# A Minibinder at the Surface of a Luteibacter Universal Stress Protein

The only tryptophan in this universal stress protein from Luteibacter sits on a helix, at one edge of a site that also takes in a β-strand and the N-terminus. The starting design is an 89-residue minibinder. All structures and binding effects described here are inferred by computation, not observed.

Target sequence: MFHHLLVATGSHPRSFRAVCAGLRLAWCTGIPVTILFVVDVSPSGGPASQGSSRDAIAAGERLFARARRIAASLRIGCTCRYGFGSDADSVIAEAMATQDCDLLVLPPPPITKPAAREAGCDV

Starting binder: NDPSILEILVVLIVDGRPVYIPVVIDEREEPVVIRVYNEDGELIFSGKYGADGSVLELYIDEERVRPFRDALMEVLRAIIKQAVERLNQ

This is the structural model for those sequences.
């Protein structure tokens, strides 16, 4: 049985959809959720238009504010955390261990595989 | 992308390794449609559920889901229950 859900997010285009799905899953299962916002601190950084960690943290604060409002309305235990690192997988693995999470939800890739053509879900 | 269709990637830990499972949930109207794919894009679960709790369609690729079947069904059962309850509001 699952005990703690981690939702790993960042500047990914579908991060807030993943947050909403994770909060709903936590509500359905009755387990708490940790929302992790991953900030890339590598020297080769993010895109030119968002080349500073300050911009990422501002985006994270906006995401956390929205997530906390939803969690409060659904009465879900919700912890919001930043993770800093150059390797998102390592940041996520460390957060799973530190927060004792046993279920993980990620945003889907921005360019989806041909699965959508067989599913009939969005075309 | 239609905002009334939810797409997520669920990650289950199976024998110490992550298994990445795309899940598509369509709750716009009855029936609720839930579809699950593997990493290769192949359909491994499809279910359609009516507001009265009836199962209108159920497809499970038992061989492909076997390594994570119990964990996957725990997640899906919770999603299905909530979606059916929402149809009755």
């Amino acid at each position: 049985m699952f005990h703690h859900l981690l939702v790993a997010t960042g500047s990914h285009p579908r991060s807030f959809r993943a947050v909403c799905a994770g909060l709903r899953l936590a509500w359905c299962t009755g387990i708490p959720v940790t929302i992790l916002f991953v900030v890339d601190v590598s020297p080769s950084g993010g895109p030119a238009s968002q080349g500073s960690s300050r911009d990422a943290i501002a985006a994270g604060e906006r995401l956390f504010a929205r997530a906390r409002r939803i969690a409060a309305s659904l009465r879900i235990g919700c912890t919001c955390r930043y993770g800093f690192g150059s390797d998102a997988d390592s940041v996520i693995a460390e957060a799973m261990a530190t927060q004792d999470c046993d279920l993980l939800v990620l945003p889907p890739p921005p360019i989806t595989k041909p699965a959508a053509r067989e599913a009939g879900c969005d075309v | 992308n239609d905002p009334s269709i939810l797409e997520i990637l669920v990650v289950l830990i199976v024998d110490g390794r992550p298994v990445y499972i795309p899940v598509v949930i369509d709750e716009r109207e009855e029936p609720v449609v839930i579809r699950v794919y593997n990493e290769d894009g192949e359909l491994i679960f499809s279910g359609k559920y009516g507001a009265d709790g009836s199962v209108l369609e159920l497809y499970i690729d038992e061989e492909r889901v076997r390594p994570f079947r119990d964990a996957l069904m725990e997640v899906l059962r919770a999603i299905i229950k909530q979606a059916v309850e929402r149809l009755n509001q």

The binder's first strand pairs with the target strand, Leu9 and Val11 forming backbone hydrogen bonds to target Leu106 and Leu104. Its second helix lies against target Phe2, Leu25, Trp27 and Cys28. Each candidate mutates the binder and is compared with the reference, the best design up to that point.

## The N-terminus and the start of strand 1

In Asn1→Asp + Glu85→Met, the original asparagine only grazes target Arg14 and Arg17, and the helix 2 glutamate has no lasting contact. The predicted effect is favorable for binding, and the candidate becomes the reference. The binder shifts: Met85 packs on target Trp27, Asp1 stays near Arg17, and binder Asp2 gains a backbone hydrogen bond to that arginine. Both a nonpolar chain beside an aromatic ring and an acid near an arginine are plausible gains.

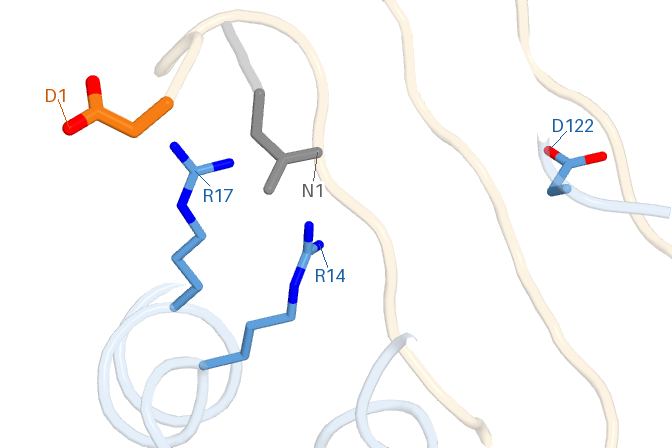
Asn1→Asp near target Arg14, Arg17 and Asp122, with the old side chain gray, the new one orange and target residues blue. Dashes in these pictures mark polar contacts in a single prediction; some don't hold up in repeat predictions, and the text doesn't count them.

Ile5→Thr alters a strand residue with a backbone hydrogen bond to target Arg17. The variant shows poorer predicted binding and is dropped. Threonine keeps that bond, but binder Asp2 loses its own, perhaps because the smaller, more polar side chain holds the N-terminal segment less well.

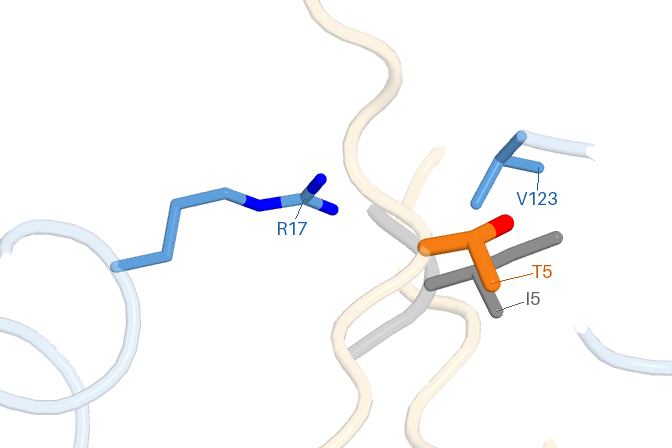
Ile5→Thr beside target Arg17 and Val123.

Leu6→Val shortens a side chain that packs on target Arg17 and Ala21. It may render the binder more potent than the reference, by prediction, and is retained. Valine only brushes those residues, so added contact is not the explanation; its β-branched shape may favor the strand.

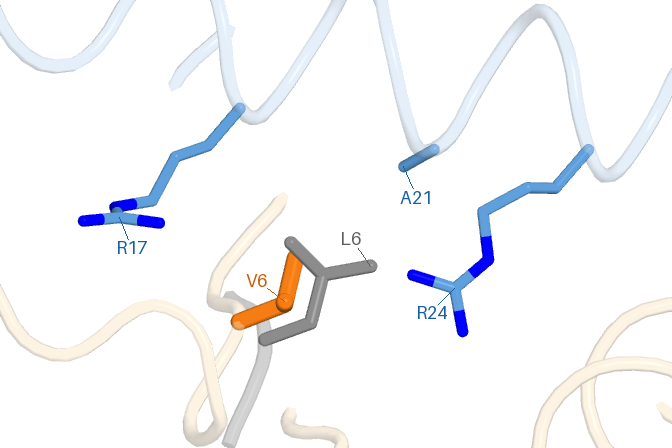
Leu6→Val facing target Arg17, Ala21 and Arg24.

## Helix 2 and its surroundings

Pro22→Phe + Val75→Leu + Ile79→Leu changes one position in strand 2 and two in helix 2. Only Val75 has steady contacts beforehand, with target Phe2, Leu25 and Leu103. Following these mutations, the modelled complex is more stable, and all three are carried forward. Phe22 reaches target Pro114, Leu79 meets Leu25, and Leu75 keeps Phe2 and Leu25. Binder Ile13 gains target Met96 and Asp102, while binder Val11 and Tyr20 stop packing on target Leu106. Better nonpolar packing is a likely cause, though no one mutation can be credited.

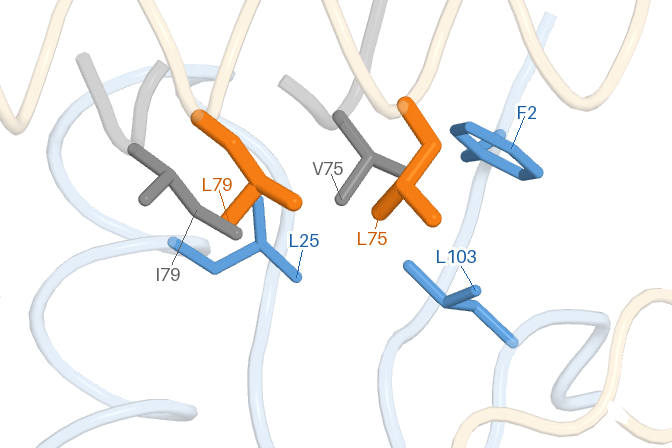
Val75→Leu and Ile79→Leu near target Phe2, Leu25 and Leu103.

Pro3→Ser + Leu75→Asn replaces a loop proline in light contact with target Arg17 and the leucine resting on target Phe2 and Leu25. The computed verdict is strongly detrimental, and the reference stands. The variant cannot be placed reliably on the target. An amide in so hydrophobic a spot is the likelier culprit, although serine may contribute.

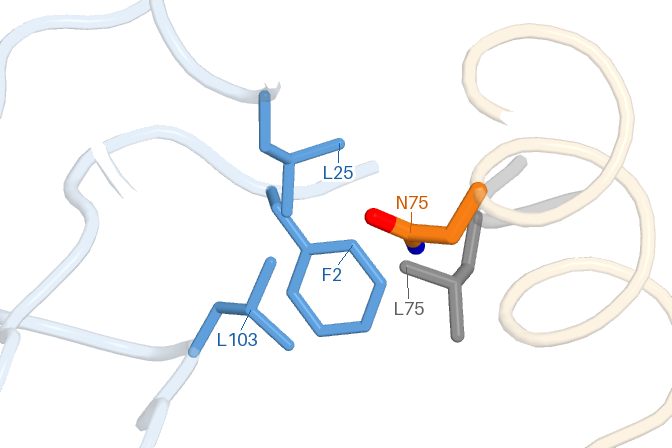
Leu75→Asn with target Phe2, Leu25 and Leu103.

Pro3→Gly + Glu74→Thr removes the same proline and a helix glutamate lying on target Met1 and Phe2. The predicted effect on binding is about null, and neither is adopted. Gly3 makes no regular contact, and Thr74 retains only Phe2. The proline thus seems dispensable, which adds to the suspicion on Asn75.

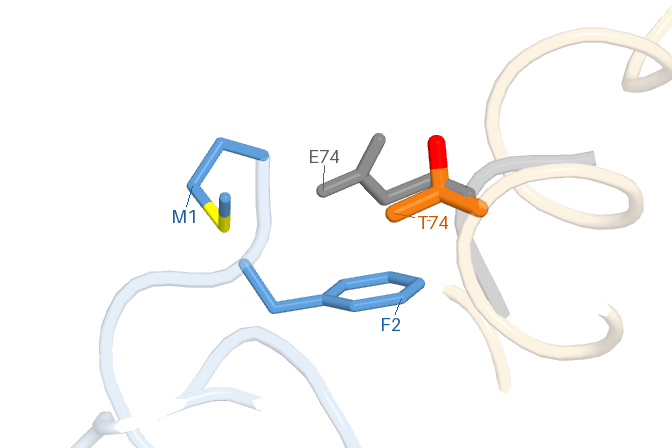
Glu74→Thr beside target Met1 and Phe2.

Val32→Ala + Gln82→Met pairs a strand 3 position that lacks stable target contact with a helix glutamine packed on target Arg24 and Cys28. The expected effect is favorable for binding, giving a new reference. Met82 keeps both contacts, adds target Leu25 and forms a backbone hydrogen bond with Arg24. Its nonpolar chain probably suits this helical face, but Ala32, still out of contact, could act through the fold.

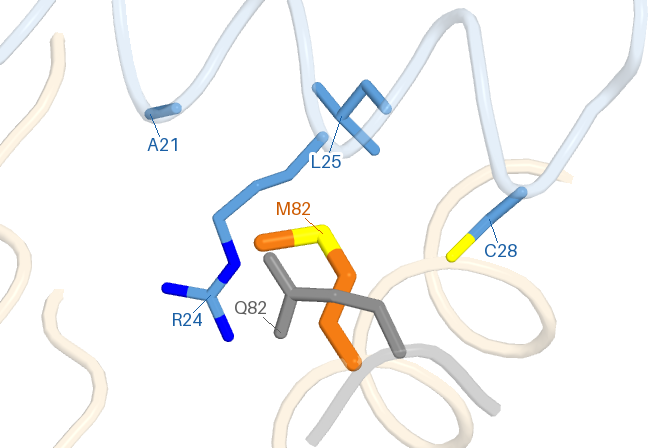
Gln82→Met against target Ala21, Arg24, Leu25 and Cys28.

## Where strand 1 and helix 2 meet the target

In Ile8→Met + Leu9→Val + Leu79→Lys, the isoleucine packs on target Ala21 and Val105, Leu9 pairs with and packs on target Leu106, and Leu79 now just skims target Leu25. The variant shows much poorer predicted binding and is set aside. All three positions keep their partners, and binder Asp1 gains a salt bridge to target Arg14, but binder Leu75 loses target Phe2. A charge beside Leu25 or altered strand packing could be responsible.

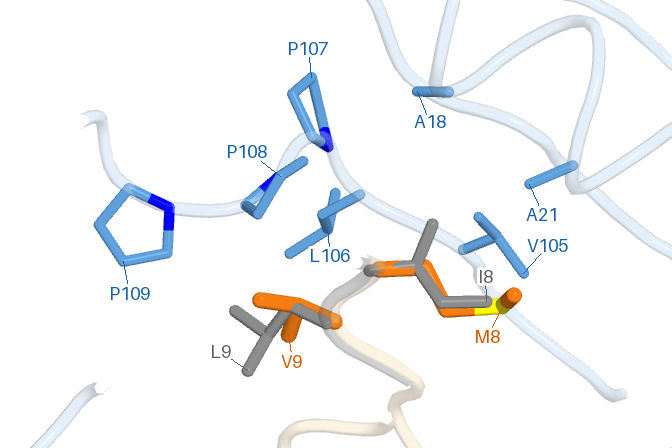
Leu9→Val and Ile8→Met near target Ala21, Val105 and Leu106.

Met82→Leu exchanges the residue covering target Arg24, Leu25 and Cys28. It is predicted to leave the binder about as potent as the reference, so methionine stays. Leucine adds target Trp27 but lacks the backbone hydrogen bond, and binder Glu7 forms a salt bridge with target Arg14. Either hydrophobic side chain appears to serve.

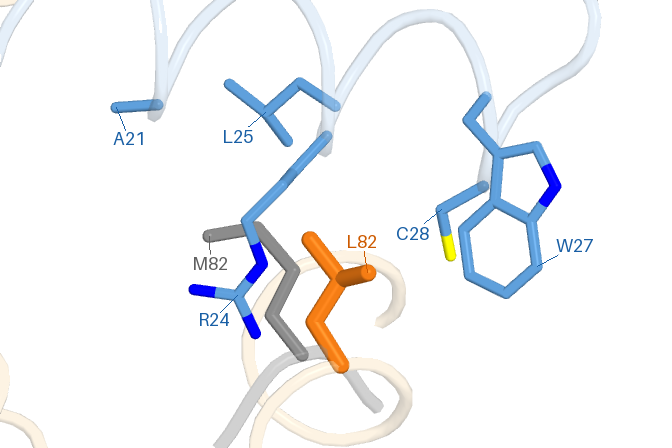
Met82→Leu among target Arg24, Leu25, Trp27 and Cys28.

Ile8→Met + Leu75→Asn alters the residues that touch target Ala21 and Val105 and target Phe2, respectively. With these mutations, the modelled complex is far less stable, and the candidate is discarded. Those contacts persist, but the binder moves: Met82 gains target Ala21, while Leu12 leaves target Phe2 and Ile13 leaves target Met96. Both mutations have appeared in earlier setbacks, so either may disturb the hydrophobic fit.

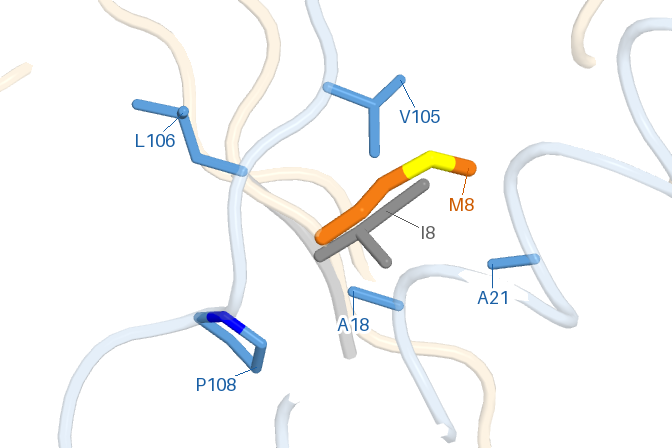
Ile8→Met with target Ala18, Ala21 and Val105.

Asp1→Asn + Val10→Leu changes an aspartate by now salt-bridged to target Arg17 and a strand valine loosely touching target Leu103, Leu104 and Val105. The computed verdict is detrimental, and the reference is kept. Asn1 disengages and Leu10 packs on Val105. Binder Glu7 and Ile13 gain bonds to target Arg14 and Asp102, while binder Phe22 loses target Pro108. The missing charge at position 1 is a plausible cause.

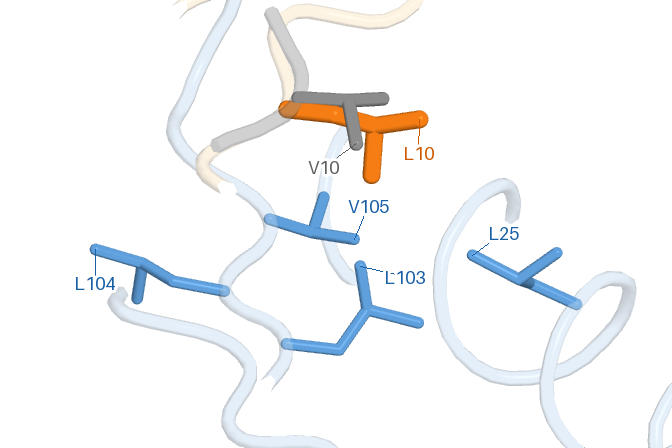
Val10→Leu beside target Leu103, Leu104 and Val105.

Glu27→Asn + Leu75→Arg replaces a loop glutamate salt-bridged to target Arg24 and the leucine on target Phe2. The predicted effect on binding is highly unfavorable, and neither mutation is kept. No dependable binding arrangement emerges. The lost ion pair may matter, but a large charged residue at 75 probably suits this nonpolar patch no better than asparagine.

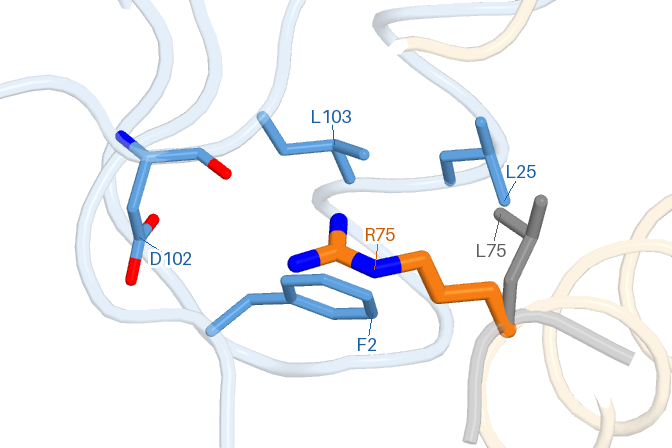
Leu75→Arg, laid onto the earlier design's pose, with target Phe2, Leu25, Asp102 and Leu103.

## The strand pairing and its flanks

Asp1→Pro + Val11→Ile alters the partner of target Arg17 and the valine that pairs with and packs on target Leu104. The expected effect is unfavorable for binding, so the reference is unchanged. Ile11 preserves both interactions, whereas Pro1 makes no lasting contact. This again points to the salt bridge, without isolating it.

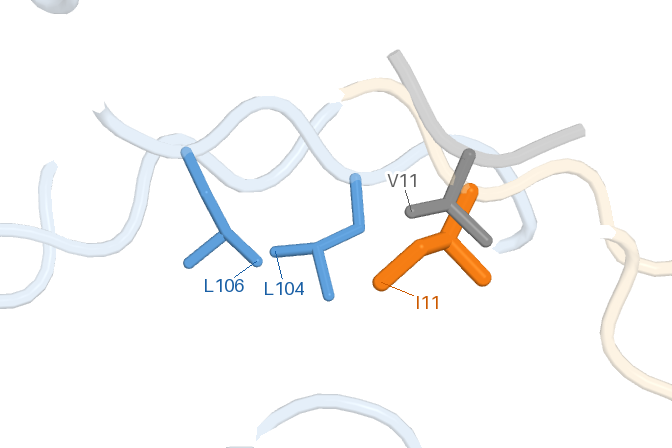
Val11→Ile next to target Leu104 and Leu106.

Ile8→Met + Leu12→Asn changes two strand residues, the first on target Ala21 and Val105, the second on target Phe2. The variant shows far poorer computed binding and is rejected. Met8 loses Ala21, and Asn12 sets a polar group against the phenyl ring. Every candidate with Met8 has fared badly, suggesting that the branched isoleucine fits better, although each carries other suspect mutations.

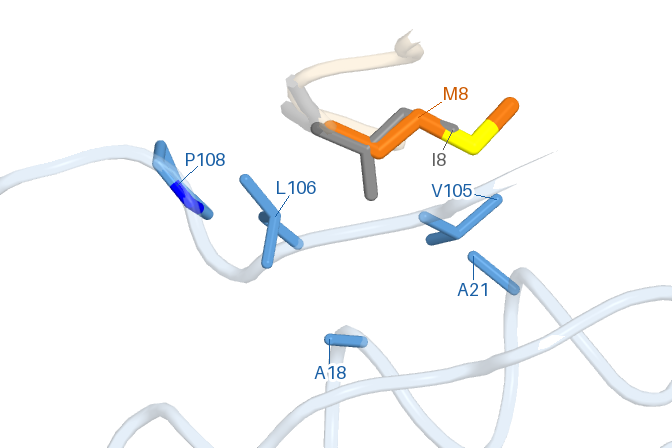
Ile8→Met near target Ala21, Val105 and Leu106.

Val10→Met + Phe22→Asn replaces the valine in loose contact with the target strand and the phenylalanine now lying on target Pro108. The pair is predicted to leave potency roughly equal and is not taken up. Met10 packs on target Leu103 and Val105, binder Ile13 adds a backbone bond to target Asp102, and Asn22 falls out of contact. Gains and losses may cancel, or both positions may be tolerant.

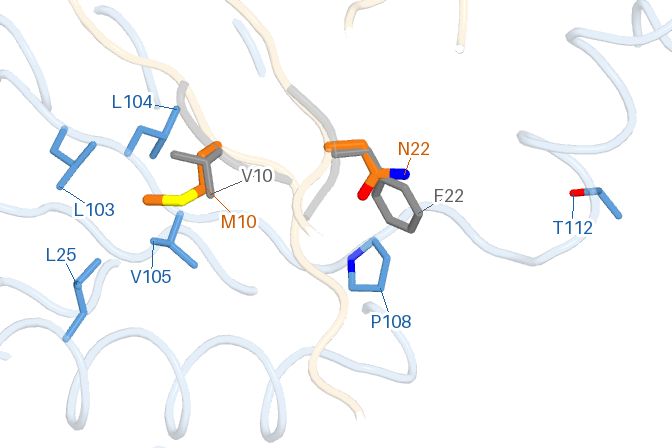
Val10→Met and Phe22→Asn with target Leu103, Val105 and Pro108.

Ala83→Leu enlarges a helix 2 residue with no regular target contact. Following the mutation, the modelled complex is about equally stable, and alanine remains. Leucine does not engage the target either. Binder Glu27 loses its salt bridge to target Arg24, which hints that this pair is not essential.

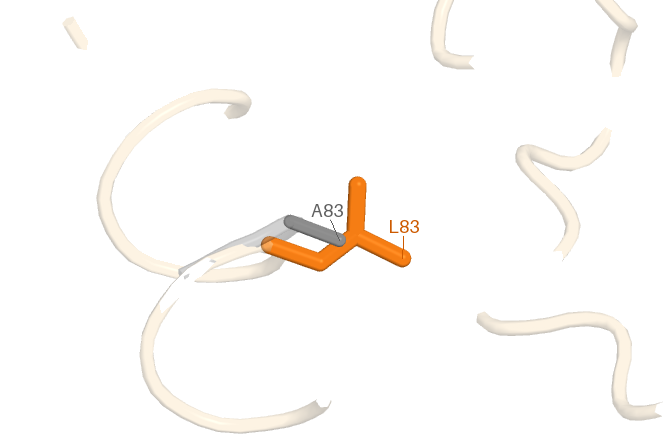
Ala83→Leu, with no target residue close enough to be drawn.

## What the target asks of a binder

The best design is the reference established by Val32→Ala + Gln82→Met, which also carries Asp1, Val6, Phe22, Leu75, Leu79 and Met85. Its interface is confidently modelled, and it is predicted to bind far better than the starting design.

Final binder: DDPSIVEILVVLIVDGRPVYIFVVIDEREEPAVIRVYNEDGELIFSGKYGADGSVLELYIDEERVRPFRDALMELLRALIKMAVMRLNQ

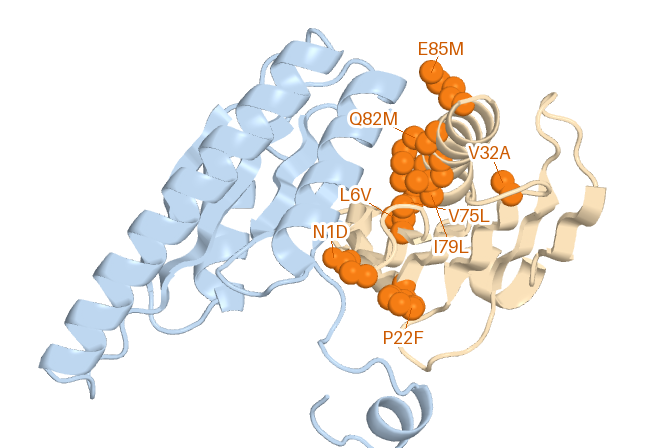
The final complex, with the target pale blue, the binder pale orange and side chains that differ from the start as orange spheres.

The predictions favor a binder strand that pairs with target Leu104 and Leu106 through positions 11 and 9, with isoleucine at 8 against target Ala21 and Val105. They favor leucines at binder positions 12 and 75 against target Phe2, methionine or leucine at 82 across target Arg24, Leu25 and Cys28, and methionine at 85 on target Trp27. At the N-terminal end, they prefer an aspartate for target Arg17, isoleucine over threonine at 5, and valine over leucine at 6.

Binder positions 3, 74 and 83 appear more forgiving. The changes to avoid, though tested only in combination, are polar or charged residues at 75, 12 and 79, methionine at 8, and loss of the acid at position 1.